Q: The target is the pEK499-p136 HEPN domain-containing protein from Faecalibacterium.

Target sequence: MPNNKSTLEQILCEIQRCLDNELYLAALGLSLTIPDICGKAEYPRAGNTTRYINWYNQFVLIKYKPNGAESPYSADMPYLSGEVIYNLRNAFLHSGNPNITKDKIKNERCKIDKFQLKLGQELLGDTSCVCYGANWIICEREYEVNVRLLCMRLCEAAQEYYLANKEKFDFFDYSIVYEDKKKEV

Starting minibinder: SEETIKFLKKLHREAKKFARKSKEELNKLLREGASDEEYNEVLDKYKEYQEEMAEIYEENGAPRPPIQI

Co-folded model of the target and the binder:
């Protein structure tokens, strides 16, 4: 029942309803707010950029960053770093433009030259590649995000974080009243 | 040389096409509930192709493999 859930949990349920109804851009928009919310809970005195990226890097990045020598792929492969996801958040939520701007990514290792969102019921993970030129100088990094998977991973991390850190969410716990609850009272 | 660079770029583009086609087939098998054996046959063919491409890249000094699905 929605009334038994915190504000955060209600947002997570809303994202899942969006995914269930194949509303992937809506789900993405809500999901990209998760590190804003959870970052403020974990790093309440840090600036917006720092807390967003640090929370994502601490709780979500493990799902995306290659595991060094255990990876079967090039060490230069792109991945969905905190800087990339923060750039996407800014582009999408502030201008409605899902295209990231690599010039705003300070860490050269994290820059992505061609970035795409894959919408739909994609069952497999993200697609990525690195293109080399002469002397194996990196020419281009390409990354295609499975949006459904990203939304699910952000929600899972937020749920786990919330359950372990409920006391940190007093700043984000305000009432939401659903119309259908009025009939029951 | 410029000719070598053109060759490697074309090879990379062809490898990307093969990887995307392989991913589409693997997704289809998952949606249809195919057996692990049927899925792994397609995955193993993709890995074989990746090894062939990696050998060509390595002969030209490239890291292995530069394309992930």
């Amino acid at each position: 029942m929605p009334n038994n859930k915190s504000t955060l949990e209600q947002i997570l349920c809303e994202i899942q309803r969006c995914l269930d109804n194949e509303l992937y851009l809506a789900a993405l928009g809500l999901s990209l707010t998760i590190p804003d919310i959870c970052g403020k809970a974990e790093y309440p005195r840090a600036g917006n950029t720092t807390r967003y990226i640090n929370w994502y890097n601490q709780f979500v990045l493990i799902k995306y960053k290659p595991n060094g020598a255990e990876s079967p792929y090039s060490a230069d492969m792109p991945y969905l770093s905190g800087e990339v996801i923060y750039n996407l958040r800014n582009a999408f939520l502030h201008s409605g433009n899902p295209n990231i701007t690599k010039d705003k990514i300070k860490n050269e290792r994290c820059k992505i030259d061609k970035f795409q969102l894959k919408l739909g019921q994609e069952l497999l993970g993200d697609t990525s590649c690195v293109c080399y030129g002469a002397n194996w100088i990196i020419c281009e990094r390409e990354y295609e995000v499975n949006v459904r998977l990203l939304c699910m991973r952000l929600c899972e991390a937020a749920q786990e974080y919330y359950l372990a850190n409920k006391e940190k969410f007093d700043f984000f716990d305000y009432s939401i009243v659903y119309e259908d609850k009025k009939k029951e009272v | 040389s410029e000719e070598t660079i053109k060759f490697l770029k074309k090879l990379h583009r062809e490898a990307k096409k093969f990887a995307r086609k392989s991913k589409e087939e693997l997704n289809k098998l998952l949606r249809e509930g195919a057996s692990d054996e049927e899925y792994n046959e397609v995955l193993d063919k993709y890995k074989e192709y990746q090894e062939e491409m990696a050998e060509i890249y390595e002969e030209n000094g490239a890291p292995r493999p530069p394309i992930q699905i």

A: All structures and binding outcomes here are computed predictions rather than measurements.

Q: What does I67->T do in the binder's strand?

A: This candidate scores below the starting design, which remains the template. I67 packs against the target's C129, whereas with threonine no reliable binding arrangement emerges. A smaller, more polar side chain probably serves that hydrophobic contact less well.

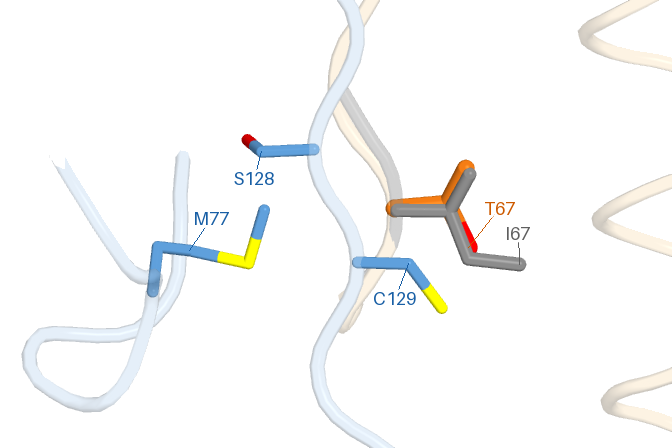
I67->T near target M77, S128 and C129, with the old side chain gray, the new one orange and target residues blue. The close-ups each come from a single predicted structure, whose polar contacts are dashed; some don't hold up in repeat predictions, and the text doesn't count them.

Q: And P66->I + Q68->N, on either side of it?

A: The calculation favors this pair, making it the new template. I66 keeps proline's backbone hydrogen bonding and packing with target V130, and adds packing against target Y73 and M77. N68 retains the backbone bond to target S128 but gives up glutamine's contact with Y73. Elsewhere, binder K23 gains a hydrogen bond to the target's D126 backbone, while binder P65 loses one to target S74. Isoleucine suits strands and may fill this patch better, though neither edit can be credited alone.

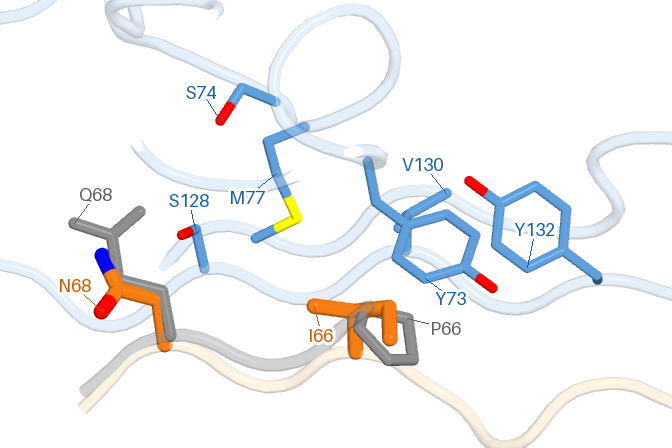
P66->I + Q68->N near target Y73, M77, S128 and V130.

Q: How does I66->T + I67->L fare?

A: It is expected to be a much weaker binder. The template's isoleucines pack against target Y73, M77, V130 and C129, but this candidate has no dependable placement. Threonine reduces hydrophobic surface and leucine shifts the side chain's branch point, so either could be responsible.

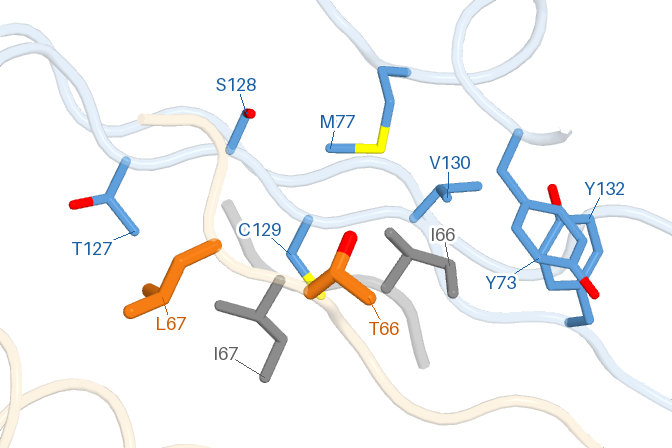
I66->T + I67->L, laid onto the template's pose, near target Y73, M77, C129 and V130.

Q: What about P63->K, in the loop before the strand?

A: It scores above the template and replaces it. Both proline and lysine pack against the target's Y132 and W136, so the contacts alone don't explain the gain. Lysine's long carbon chain may lie more comfortably along those rings, or the loop may benefit from extra freedom.

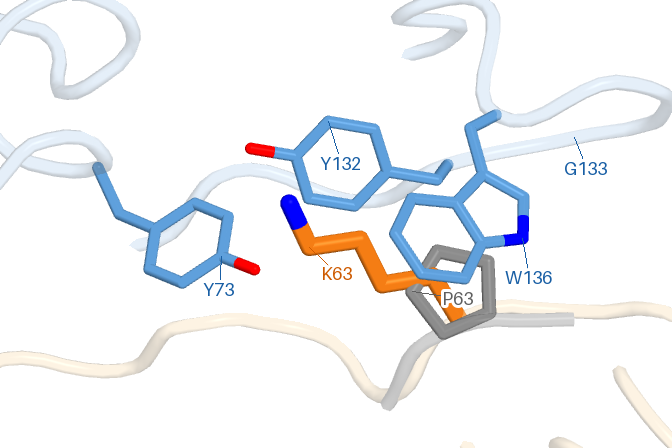
P63->K near target Y132 and W136.

Q: And R64->F, next door?

A: The calculation disfavors it. Arginine and phenylalanine both only graze target Y132, leaving the decline unexplained. The ring sheds a charge without finding a real packing partner.

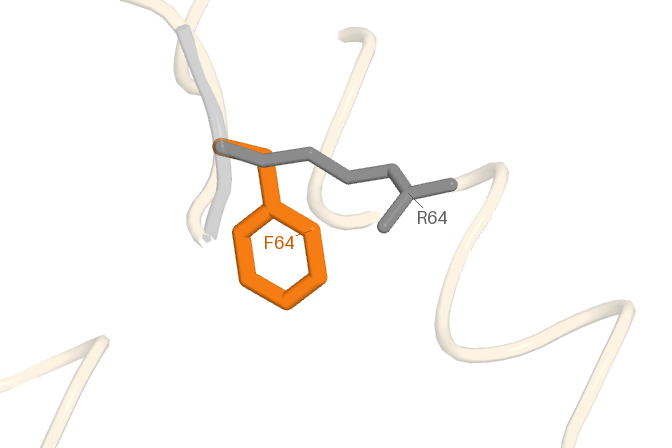
R64->F, with no target residue close enough to be drawn.

Q: What happens with E51->D, in the second helix?

A: It scores about level with the template, which stays. Neither acid makes a lasting contact with the target. Binder N68 picks up packing and a hydrogen bond with target Y73, to no evident benefit.

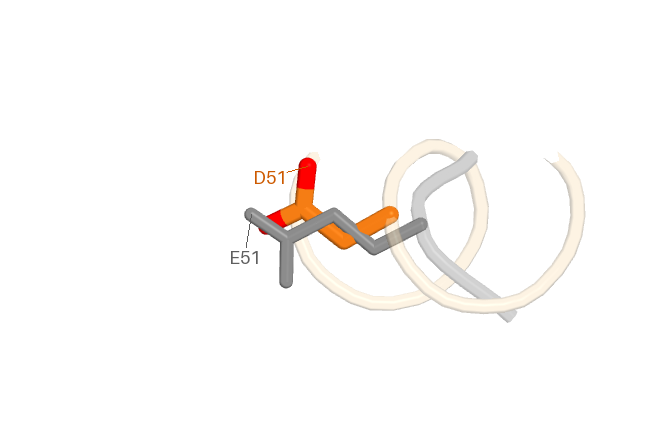
E51->D, with no target residue close enough to be drawn.

Q: Back in the loop, what does P65->K do?

A: This candidate scores far below the template. P65 rests against target C131, and with lysine the complex cannot be modelled with confidence. Proline may both supply a compact contact and shape the backbone as it enters the strand.

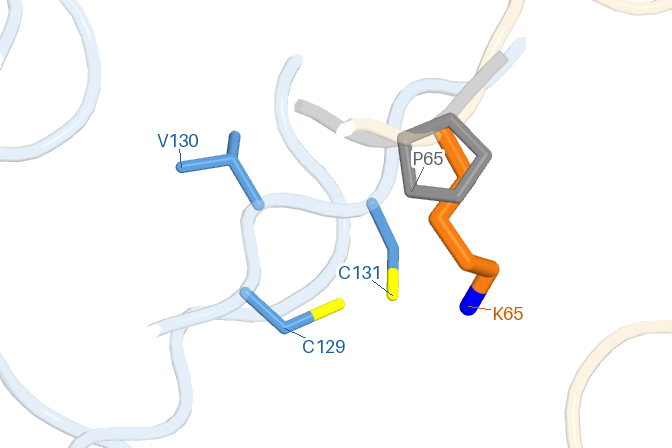
P65->K near target C129, V130 and C131.

Q: How about K63->P + P65->H?

A: A weaker binder is expected. P63 still packs against target Y132 and W136, but H65 loses the contact with target C131, and binder I66 loses its packing and backbone bonding with target V130. New contacts from binder I5 and L8 to target G133, A134 and W136 don't compensate. The disturbed strand pairing fits a structural role for P65, although this candidate also undoes the favored edit at 63.

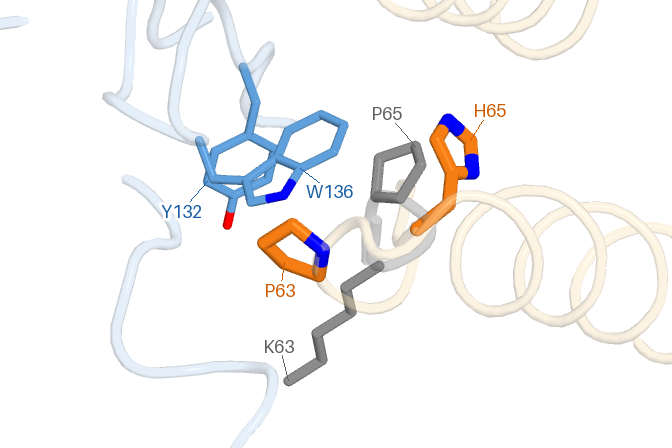
K63->P + P65->H near target Y132 and W136, with the old binder laid onto the new pose.

Q: What comes of A62->P?

A: The calculation strongly disfavors it. Alanine only brushes target W136, while proline packs against both W136 and Y132. However, binder K63 loses those same two partners, and binder P65 comes away from target C131. Proline probably reshapes the loop, gaining contacts at its neighbors' expense.

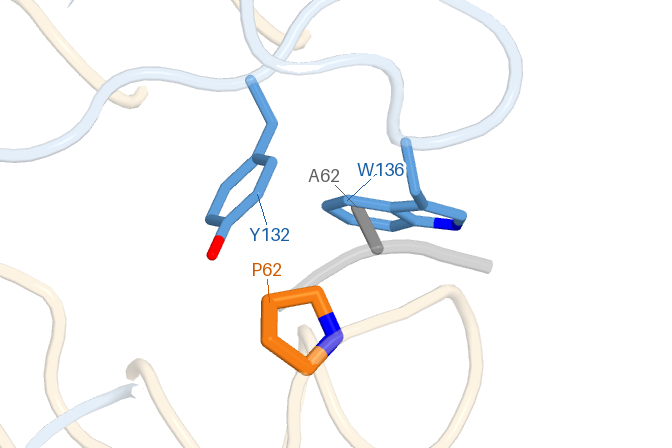
A62->P near target Y132 and W136, with the old binder laid onto the new pose.

Q: And K63->H + I67->L?

A: The pair scores well below the template. H63 keeps the packing on target Y132 and W136 and adds a hydrogen bond to W136, while L67 still meets target C129. The contacts therefore don't account for the drop. Both candidates containing L67 fare badly, which suggests a preference for isoleucine's shape, but each carries a second edit.

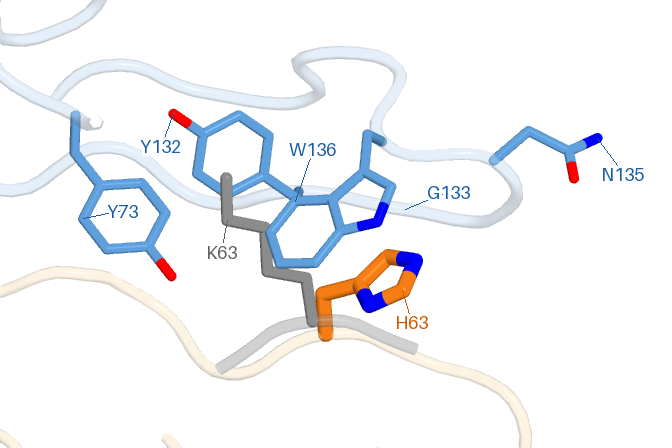
K63->H near target Y73, Y132 and W136.

Q: Turning to the helices, what does N27->D + Y39->F do?

A: The calculation has no real preference, so the template stands. In the first helix, N27 hydrogen-bonds to target E122 and to the backbone of target L123 and L124. Aspartate, similar in size, keeps the backbone bonds but trades the E122 bond for a nearby like charge. In the second helix, F39 loses tyrosine's faint contact with L124. Retaining the backbone bonds may be what makes the pair tolerable.

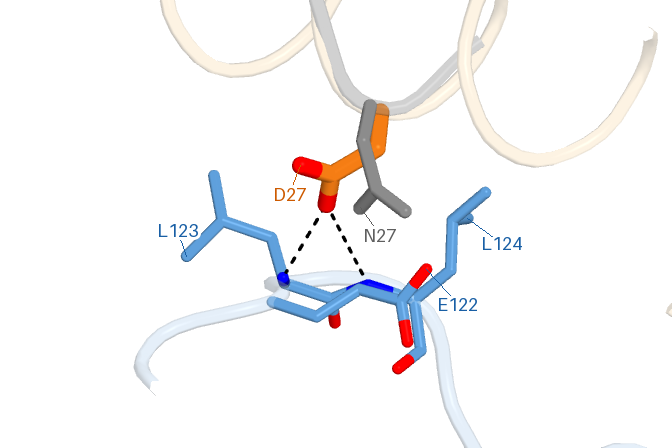
N27->D near target E122, L123 and L124.

Q: What if the edit is N27->F?

A: Then a far weaker binder is expected. Asparagine fits against the target's E122 to L124 loop, whereas phenylalanine yields no trustworthy complex. Its ring cannot make those hydrogen bonds and is probably too bulky for the site.

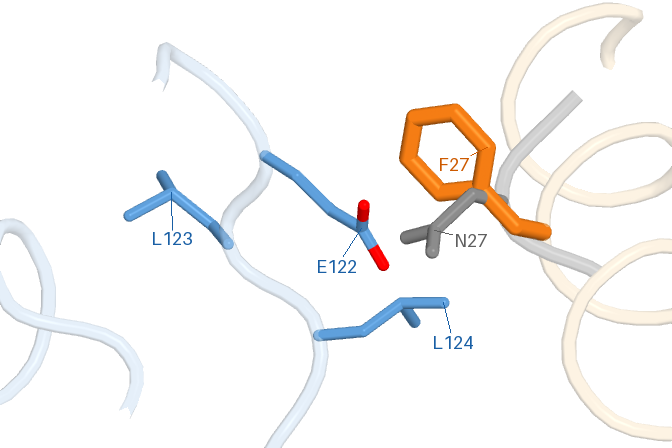
N27->F near target E122, L123 and L124.

Q: And R31->L, one helical turn along?

A: It scores about the same as the template and is not carried forward. Both side chains pack against target L123, suggesting that this contact needs no charge. Binder L26 and N27 lose their contacts with target L124 without apparent cost, so not every bond to this loop seems essential.

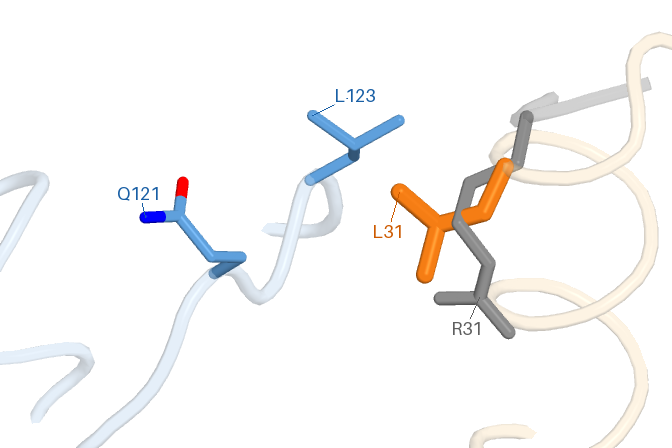
R31->L near target Q121 and L123.

Q: How does L30->F + R64->E turn out?

A: It is heavily disfavored by the calculation. L30 packs against target L123 and L124, but F30 merely skims L123, and binder N27 loses its hydrogen bond to target E122. E64, like arginine, hardly reaches target Y132. The ring may fit the leucine pair poorly, though the charge reversal at 64 could also contribute.

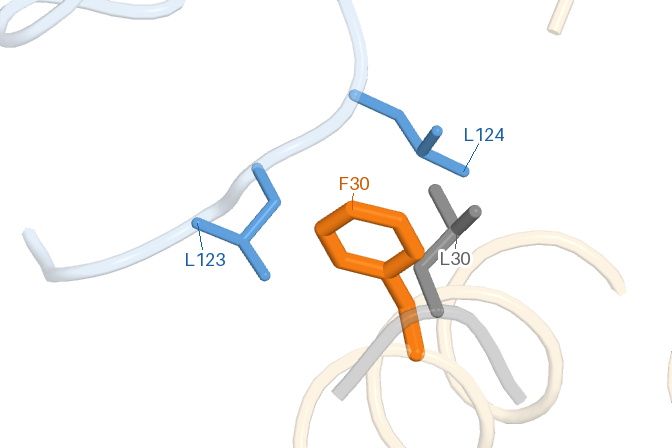
L30->F near target L123 and L124.

Q: What about L26->Y + N27->Y?

A: This candidate scores far below the template. L26 packs against target L124 and N27 hydrogen-bonds to the same loop, but with two tyrosines the placement becomes uncertain. Crowding is plausible, as with phenylalanine at 27, although the share due to Y26 is unknown.

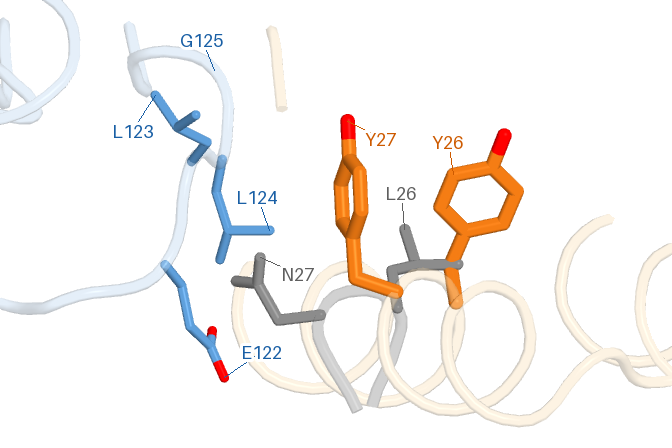
L26->Y + N27->Y near target E122, L123, L124 and G125.

Q: And I5->N, near the start of the first helix?

A: It is expected to be a stronger binder and becomes the template. I5 has no consistent target contact in the previous template, and N5 only grazes target A134. Binder L8 now packs against A134, however, and binder K16 gains a salt bridge with target E140. The benefit may be indirect, through a small adjustment of the helix.

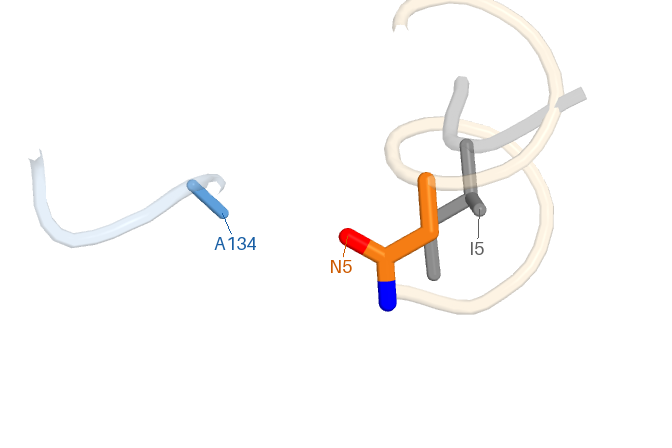
I5->N near target A134.

Q: Which design is best overall?

A: The one carrying I5->N + P63->K + P66->I + Q68->N. It scores far above the start, and its interface is predicted with confidence.

Final sequence: SEETNKFLKKLHREAKKFARKSKEELNKLLREGASDEEYNEVLDKYKEYQEEMAEIYEENGAKRPIINI

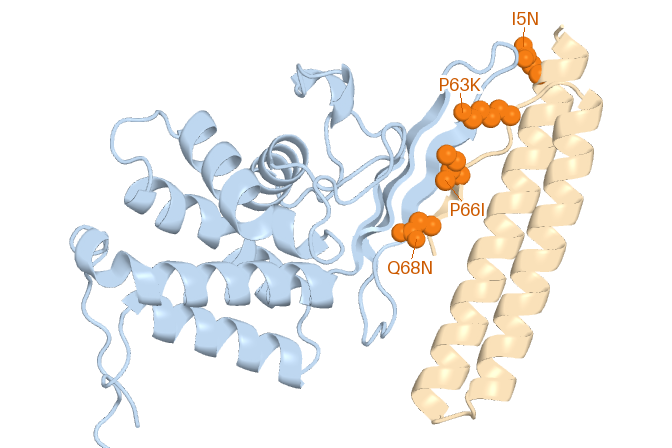
The final complex, with the target pale blue, the binder pale orange and the side chains that differ from the start as orange spheres.

Q: What does this target want from a binder?

A: The predictions favor a short strand whose positions 66 and 68 pair with the backbone of target V130 and S128. Hydrophobic, beta-branched side chains suit it, with I66 against target M77, V130 and Y132, and I67 against target C129. In the preceding loop, they favor proline at 65 against target C131, and lysine over proline at 63 beside target Y132 and W136.

On the first helix, the favored design uses a small polar residue at 27 to hydrogen-bond with the target's E122 to L124 loop, and leucine at 30 to pack against L123 and L124. Binder K23 bonds to target G125 through T127, while binder K16 and R20 supply positive charge to the acidic patch of target E140 and E142, though no candidate edits these three. Asparagine is preferred to isoleucine at the peripheral position 5.

The calculation disfavors aromatic rings at 27, proline at 62, phenylalanine at 64, lysine at 65 and threonine at 67. Judging from paired edits only, it also argues against rings at 26 and 30, histidine at 63 or 65, glutamate at 64, threonine at 66 and leucine at 67.